# Side-chain swaps in a nanobody against an Arthrobacter HPt domain-containing protein

Target sequence: MPGADAAHRFAATYTRMLPARVERINQALDDGDDHQAMDAVLSLKISSAMVGALQMEQHCARLEDALARTDRTGAAAAGEDVTRHQAELEKVLRVPGNKLLPVQALDKEGCSTPNKTGTLESNQTH

Starting nanobody (VHH): QVQLQESGGGLVQAGGSLRLSCAASGSTISGDIVGWYRQAPGKQREFVAISQDGSPYYAGSVKGRFTISRDNAKNTVYLQMNSLEPEDTAVYYCNVANEYGDYWGQGTQVTVSA

A model of the two together, with the target as the first chain:
């Protein structure tokens, strides 16, 4: 039972780094640099899974798949979803009591999660 | 800017162990998200382990067998791999992520023979 402190620090760091990570993805997409975009999105996808930001993980997975297939339209659409969901996550995280849960609390069978509140602020269910 | 150099790969028998190292230079990695990924021939790069502040998370296929750790004094990330199986054969990549970028090493080959 390590660590509510560790889980809080991971979630806090995830939240702090999120704008810069999304910007790196967007810049790589704008530059047409698929290698850099793939590296950045894989890193965000795994961090999102770890904090239980499951819809962000899903958007990142779609972007990863589109880049692997050289699907430019799909990559642009998924990149926009990442950016939109970032804004929703930041809003949710500023409300007291709306914290992400660590993945170890979410690695059981379900797709249902207590922290889907980040996706409830979106009118897009992907 | 962070530069990463992996080492410790090689050929090992199934059931054996290896310890990978990833020496970081250019900036301290204390507080950064560190991780290990791998890529087998013909497959996409996949997640192995990630850690921040000593809070590790592992892919299901390696949980209980692999341990990620960090020595901040040496600015180095480690992956201890025990009970290796042929399916662990891959190039292993170190990753560090922070506000300035996502940094990757060149990879080190791990080959597990039956």
């Amino acid at each position: 039972m390590p660590g509510a402190d560790a889980a809080h620090r991971f979630a806090a760091t995830y939240t702090r780094m999120l704008p810069a990570r999304v910007e790196r993805i967007n810049q790589a997409l704008d530059d047409g640099d698929d290698h850099q975009a793939m590296d950045a999105v894989l890193s965000l996808k795994i961090s999102s899974a770890m904090v239980g930001a499951l819809q962000m993980e899903q958007h990142c997975a779609r972007l990863e798949d589109a880049l692997a297939r050289t699907d430019r339209t799909g990559a642009a659409a998924a990149g926009e979803d990442v950016t939109r969901h970032q804004a929703e996550l930041e809003k949710v995280l500023r409300v007291p009591g709306n914290k992400l849960l660590p993945v170890q609390a979410l690695d059981k069978e379900g797709c249902s999660t207590p922290n889907k509140t980040g996706t409830l602020e979106s009118n897009q269910t992907h | 800017q962070v530069q990463l150099q992996e080492s410790g790969g090689g050929l090992v028998q199934a059931g054996g162990s290896l310890r990978l190292s990833c020496a970081a230079s250019g900036s301290t990695i204390s507080g950064d998200i560190v991780g290990w990924y791998r890529q087998a021939p013909g497959k996409q790069r996949e997640f192995v382990a990630i850690s921040q502040d000593g809070s590790p998370y592992y892919a299901g296929s390696v949980k209980g067998r692999f341990t990620i750790s960090r020595d901040n004094a040496k600015n180095t990330v480690y992956l201890q791999m025990n009970s290796l199986e042929p399916e662990d054969t891959a190039v292993y990549y170190c990753n560090v992520a922070n506000e300035y970028g996502d940094y990757w090493g060149q990879g080190t080959q791990v080959t597990v023979s039956a």

The site was mostly helical. On the target, Phe10, Met17, Leu42, Ile46 and Met50 offered nonpolar surface, Arg9, Arg16, Arg21 and Arg24 positive charge, and Asp39 negative charge. The binder met it with all three CDR loops and part of its framework. Numbering is sequential along each chain, not by an antibody scheme. All structures and outcomes were computed rather than measured.

Design 1. Asp102→Ser removed a CDR3 carboxylate that salt-bridged target Arg21 and Arg24 and hydrogen-bonded to Ser43. The predicted call was far worse than the starting nanobody, which remained the working design. No reliable pose emerged, possibly because nothing compensated for the lost charge pairing.

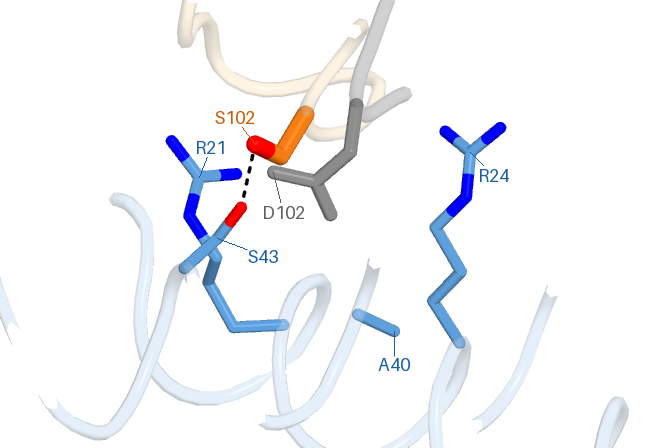
Asp102→Ser, with the old side chain gray, the new one orange, and target Arg21, Arg24 and Ser43 blue. These views use one predicted model apiece and draw its polar contacts as dashes; the discussion ignores those that don't recur across predictions.

Design 2. Tyr57→Met/Asn95→Leu replaced a CDR2 ring lying against target Met50 and Val103 and a CDR3 amide grazing target Ser43. The modelled result was a large loss of binding. The binder could not be placed with confidence, and neither swap could be singled out.

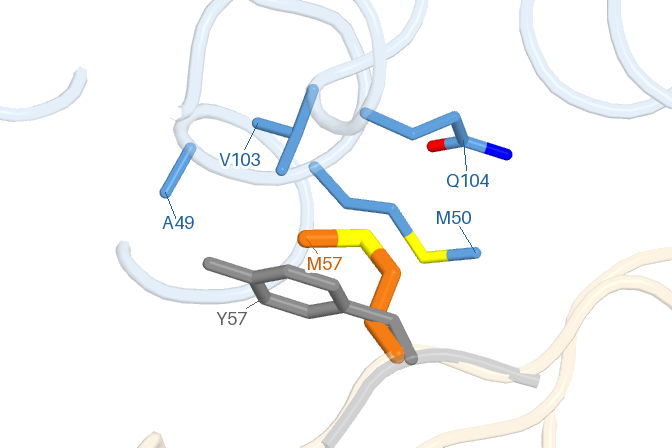
Tyr57→Met, laid onto the earlier pose, near target Met50 and Val103.

Design 3. Glu99→Gln/Gly101→Asp moved a negative charge along CDR3. Glu99 had salt-bridged target Arg16 and made a backbone hydrogen bond to target Arg24, which Gly101 brushed. Predicted affinity worsened sharply, with no dependable pose. The new carboxylate apparently could not stand in for what was removed.

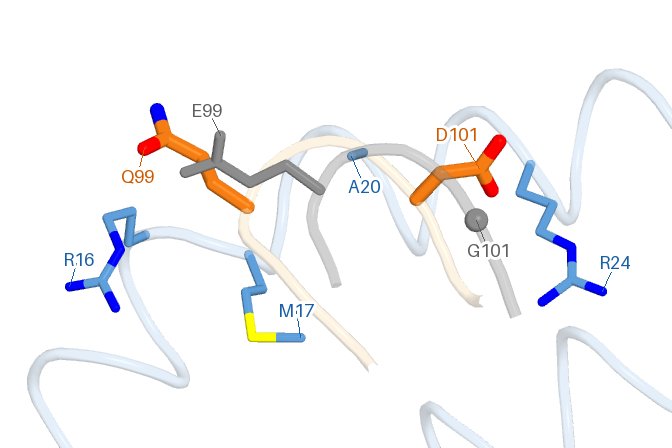
Glu99→Gln/Gly101→Asp beside target Arg16 and Arg24.

Design 4. Tyr100→Pro/Asp102→Ala replaced a tyrosine skimming target Arg24 and the aspartate paired with target Arg21 and Arg24. Introducing both left predicted binding about the same, and they were not kept. The pose shifted: Pro100 met target Met17 and Ala20, Ala102 made only faint contacts, and the backbone of binder Ala97 hydrogen-bonded to target Arg21. These gains may have offset the missing salt bridges.

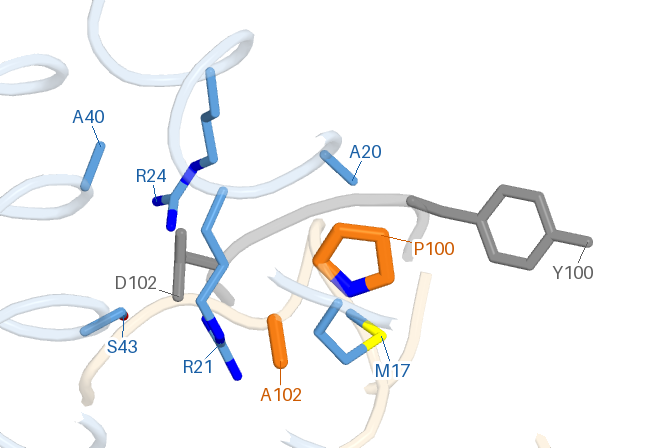
Tyr100→Pro/Asp102→Ala with target Met17, Ala20, Arg21 and Arg24.

Design 5. Glu99→Gln/Asp102→Trp neutralized the binder's partners for target Arg16, Arg21 and Arg24. The computed verdict was far worse. No trustworthy pose was found; lost charge, the bulk of tryptophan, or both could have been responsible.

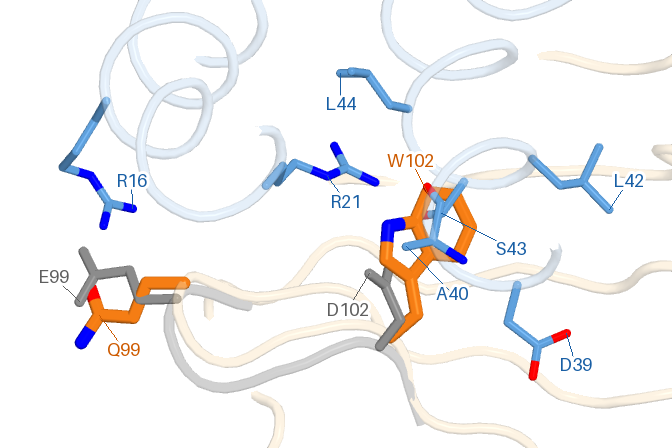
Glu99→Gln/Asp102→Trp, laid onto the earlier pose, with target Arg16, Arg21 and Ser43.

Design 6. Ala97→Tyr/Asp102→Tyr replaced the salt-bridging aspartate and a small CDR3 residue lightly touching target Met17, Arg21 and Ser43. With these swaps, the expected result was a steep loss of binding. The pose was uncertain, perhaps because two uncharged rings suited this basic patch poorly.

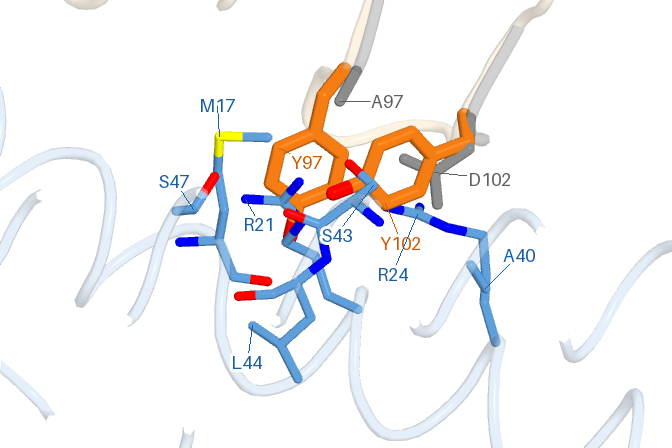
Ala97→Tyr/Asp102→Tyr, laid onto the earlier pose, near target Met17, Arg21 and Arg24.

Design 7. Gly54→Thr/Ser55→Met changed CDR2, where Gly54 had no lasting contact and Ser55 grazed target Ala6 and Met50. Predicted affinity improved, and this became the working design. Met55 settled against target Ala6, Ala7 and Met50, while Thr54 found no steady partner. The longer nonpolar side chain plausibly helped, although the swaps were not separated.

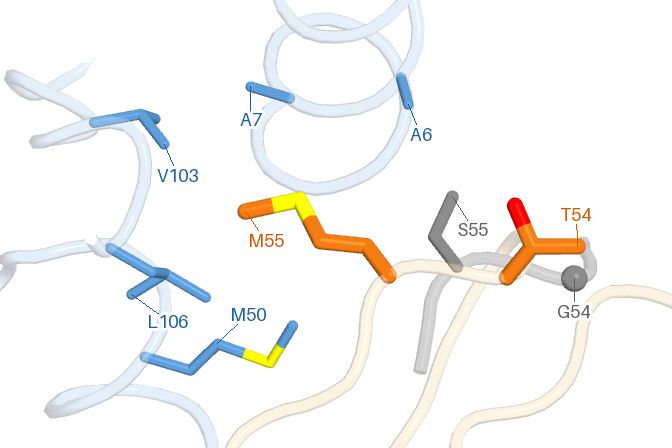
Gly54→Thr/Ser55→Met with target Ala6, Ala7 and Met50.

Design 8. Asp102→Ser, now on the new working design, again removed the partner of target Arg21, Arg24 and Ser43. Introducing it greatly lowered predicted binding and left no reliable pose. The CDR2 changes evidently did not make this carboxylate dispensable.

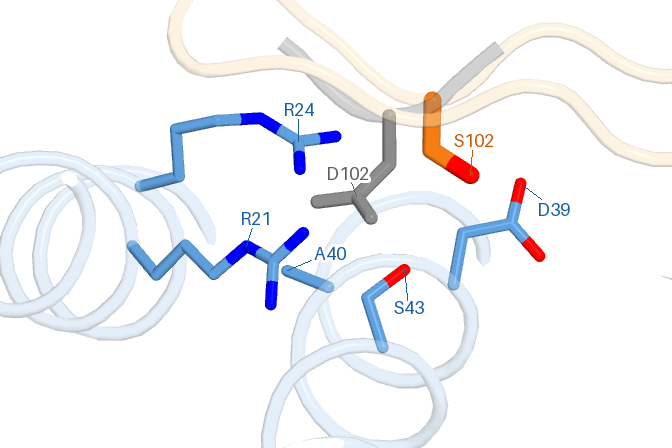
Asp102→Ser beside target Arg21, Arg24 and Ser43.

Design 9. Asn95→Asp put a charge on a residue that only brushed target Ser43. The predicted call was worse, even though Asp95 hydrogen-bonded to that serine. The cost of stripping water from a carboxylate may have exceeded the value of the bond.

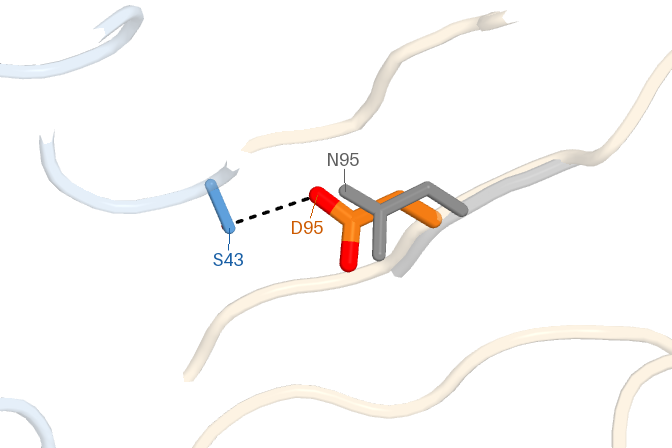
Asn95→Asp next to target Ser43.

Design 10. Ala97→Asp/Tyr100→Arg replaced the alanine near target Met17, Arg21 and Ser43 and a tyrosine that now lacked steady contact. The modelled result was an improvement in binding, and both swaps were carried forward. Asp97 lay against target Met17 and salt-bridged Arg21 and Arg24, while binder Asp102 lost its bridge to the latter. Arg100 only skimmed target Arg24. The contacts pointed to the new acid, but no design isolated it.

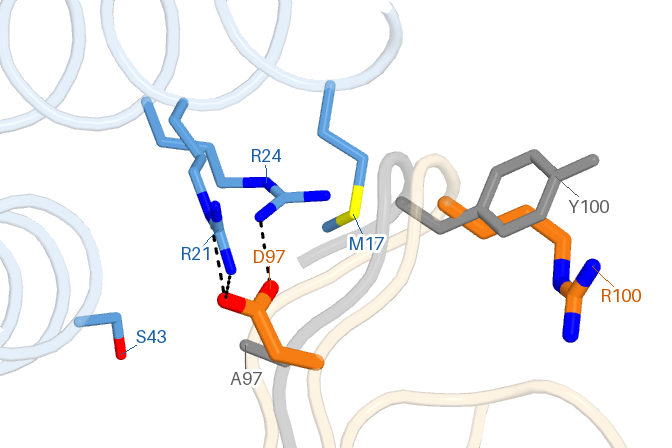
Ala97→Asp/Tyr100→Arg with target Met17, Arg21 and Arg24.

Design 11. Gln52→Tyr/Tyr58→Lys altered CDR2. Gln52 had rested on target Phe10 and Thr13, hydrogen-bonding to the latter, and Tyr58 had grazed target Gln104. Computed affinity worsened greatly. Tyr52 kept the glutamine's contacts and added target Arg9, while Lys58 held no steady contact. These small changes did not explain so large a drop.

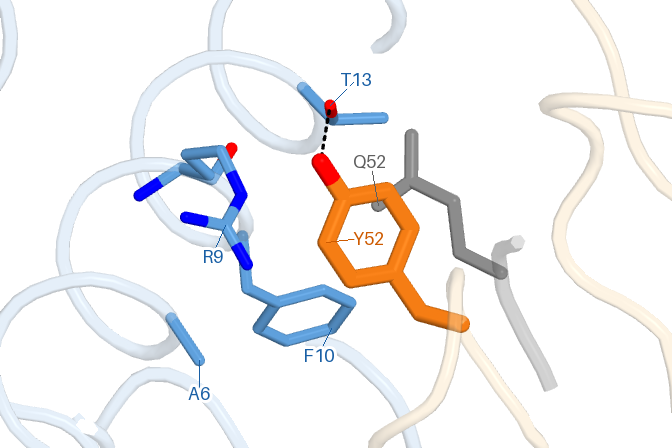
Gln52→Tyr with target Arg9, Phe10 and Thr13.

Design 12. Asn95→Lys/Gly101→Ala changed residues lightly touching target Ser43 and Arg24, respectively. Introducing the pair sharply lowered predicted binding. Lys95 hydrogen-bonded to target Ser43, Ala101 had no lasting partner, and binder Tyr37 lost target Ile46. A long cation or a less flexible loop may have disturbed the fit.

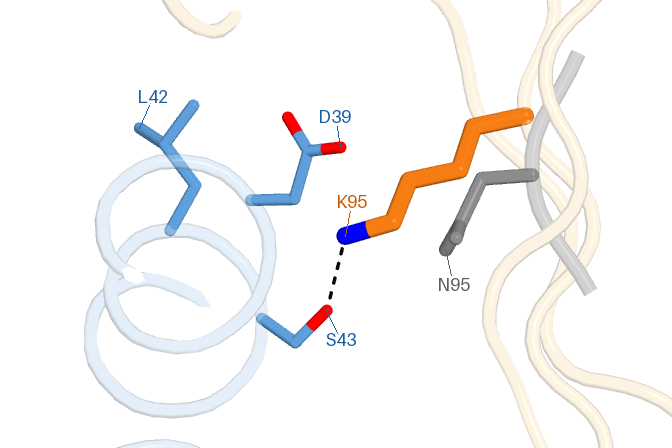
Asn95→Lys near target Asp39, Leu42 and Ser43.

Design 13. Gly101→Pro replaced the glycine brushing target Arg24. The computed call was far worse. Pro101 pressed against that arginine, but the pose shifted and binder Asn98 lost its backbone hydrogen bond to it. The loop probably needed a conformation that glycine adopts more easily.

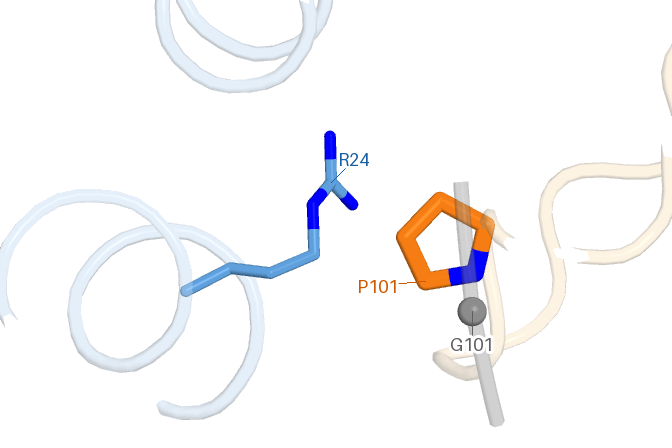
Gly101→Pro beside target Arg24.

Design 14. Gln52→Phe/Asp102→Tyr replaced hydrogen-bond partners of target Thr13 and Ser43, which also touched target Phe10 and Arg24, respectively. The expected result was a loss of binding. Phe52 lay against target Arg9, Phe10 and Thr13; Tyr102 contacted target Arg24, Asp39, Ala40 and Ser43 and bonded to the Asp39 backbone. Broader contact apparently did not repay the loss of the original polar groups.

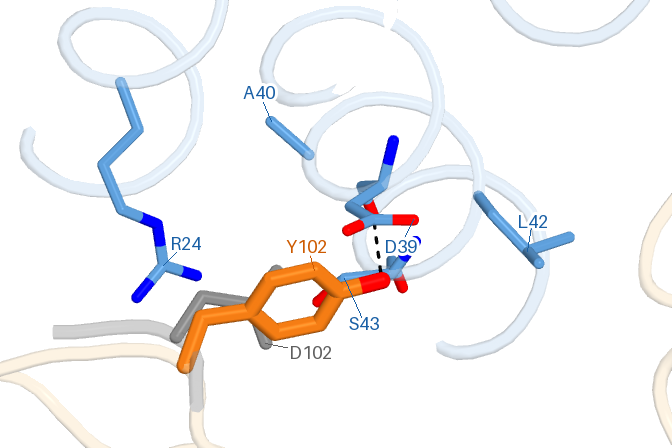
Asp102→Tyr with target Arg24, Asp39, Ala40 and Ser43.

Design 15. Ile33→Tyr enlarged a CDR1 residue resting on target Phe10 and Thr13. Predicted affinity improved, and the swap joined the working design. Tyr33 hydrogen-bonded to the backbone of target Phe10 and Tyr14 and fitted against Phe10, Thr13, Met17, Arg21 and Ser47. Its ring likely filled space between the helices while its hydroxyl anchored it.

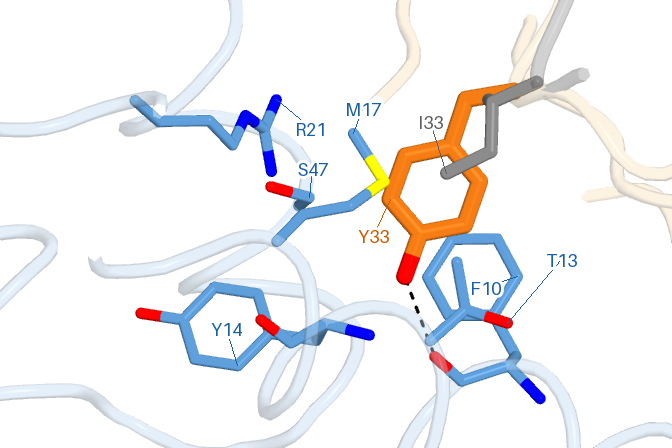
Ile33→Tyr among target Phe10, Thr13, Tyr14, Met17, Arg21 and Ser47.

Design 16. Asp53→Ser/Asp102→Gly removed a salt bridge to target Arg9 and a hydrogen bond to target Ser43. Introducing both greatly lowered modelled binding. Ser53 had no steady partner and Gly102 merely grazed target Arg24. A new backbone bond from binder Gly101 to that arginine seemingly could not replace two acids facing a basic surface.

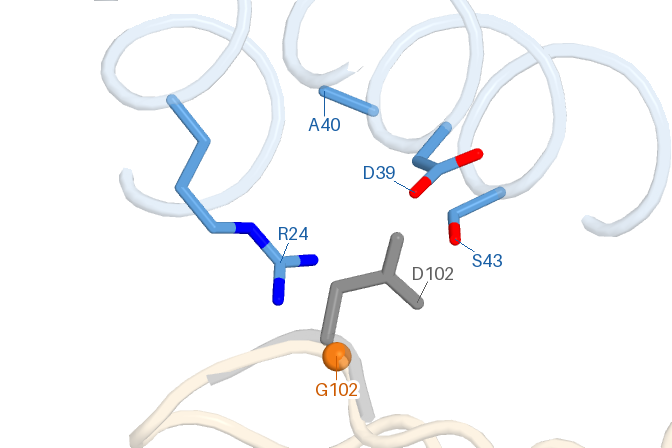
Asp102→Gly near target Arg24 and Ser43.

Design 17. Tyr58→Lys replaced a ring that now skimmed target loop residues Gly110 and Ser112. The predicted verdict was worse. Lys58 made no lasting contact, so the contacts explained little, though added positive charge may have been unfavorable near an arginine-rich site.

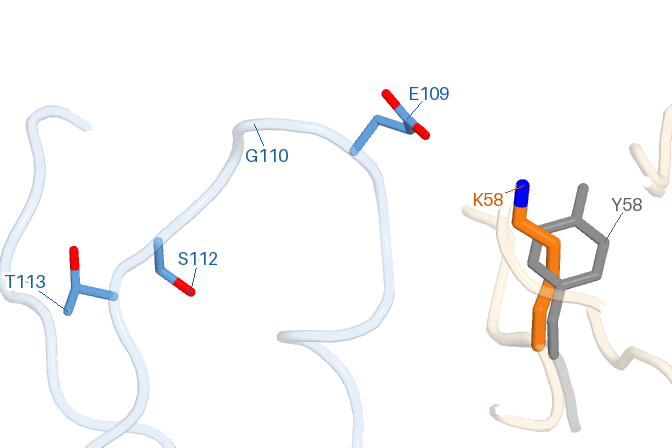
Tyr58→Lys with target Gly110 and Ser112.

Design 18. Tyr57→Ile removed a ring seated against target Phe10 and Met50. The computed result was a large loss of binding, with no dependable pose. A shorter, branched side chain probably could not cover the same nonpolar surface.

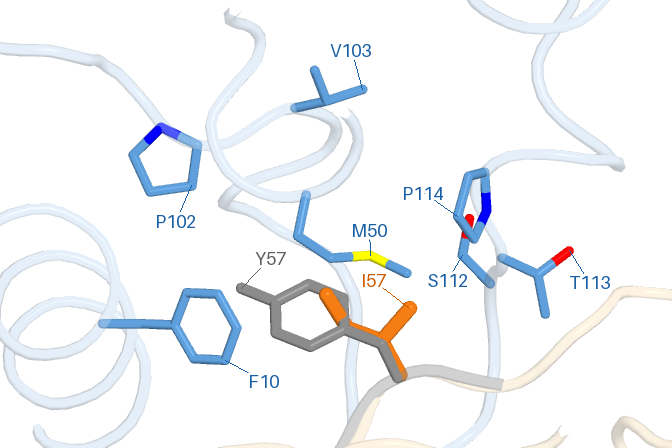
Tyr57→Ile, laid onto the earlier pose, near target Phe10 and Met50.

Design 19. Tyr57→Ile/Ala59→Gln removed the same ring from target Phe10 and Met50 and replaced an alanine without steady contact. Predicted affinity worsened sharply. Ile57 reached target Met50 but not Phe10, Gln59 brushed target Leu106, and binder Ile50 lost target Ile46. This again suggested a need for the ring.

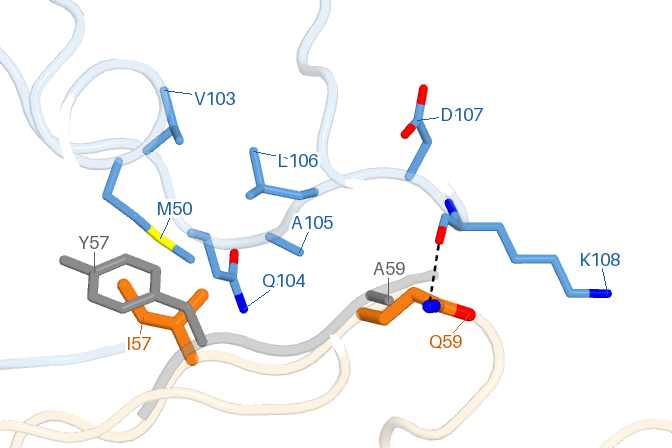
Tyr57→Ile/Ala59→Gln with target Met50 and Leu106.

The best overall was design 15, carrying Ile33→Tyr/Gly54→Thr/Ser55→Met/Ala97→Asp/Tyr100→Arg. It was predicted to bind far better than the starting nanobody, with a confidently modelled interface.

Final sequence: QVQLQESGGGLVQAGGSLRLSCAASGSTISGDYVGWYRQAPGKQREFVAISQDTMPYYAGSVKGRFTISRDNAKNTVYLQMNSLEPEDTAVYYCNVDNERGDYWGQGTQVTVSA

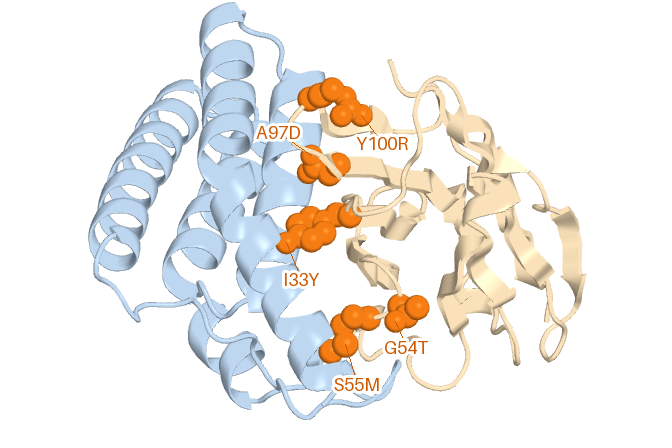
The final complex, with the target pale blue, the binder pale orange and side chains changed from the start as orange spheres.

The predictions favored a binder that met the target's arginines with acids: Asp53 for target Arg9, Glu99 for target Arg16, and Asp97 for target Arg21 and Arg24. They also favored keeping binder Asp102, which ended up hydrogen-bonded to target Ser43. Its replacement was tolerated only as alanine alongside Pro100, in a shifted pose.

On the nonpolar surface, they favored tyrosine at binder position 33, combining packing with hydrogen bonds to the target backbone, and at 57, covering target Phe10 and Met50. Binder Met55, introduced with Thr54, extended the contact to target Ala6 and Ala7. Binder Tyr37, Phe47 and Ile50 together covered target Leu42, Ile46 and Met50, and binder Arg45 paired with target Asp39, although these four were never varied.

The predictions disfavored lysine at binder position 58 and every tested replacement of Gln52, Tyr57, Asn95 or Gly101, although Gln52 was changed only in paired swaps. An added contact or hydrogen bond was not enough when it came with an unpaired charge or the loss of the loop's glycine.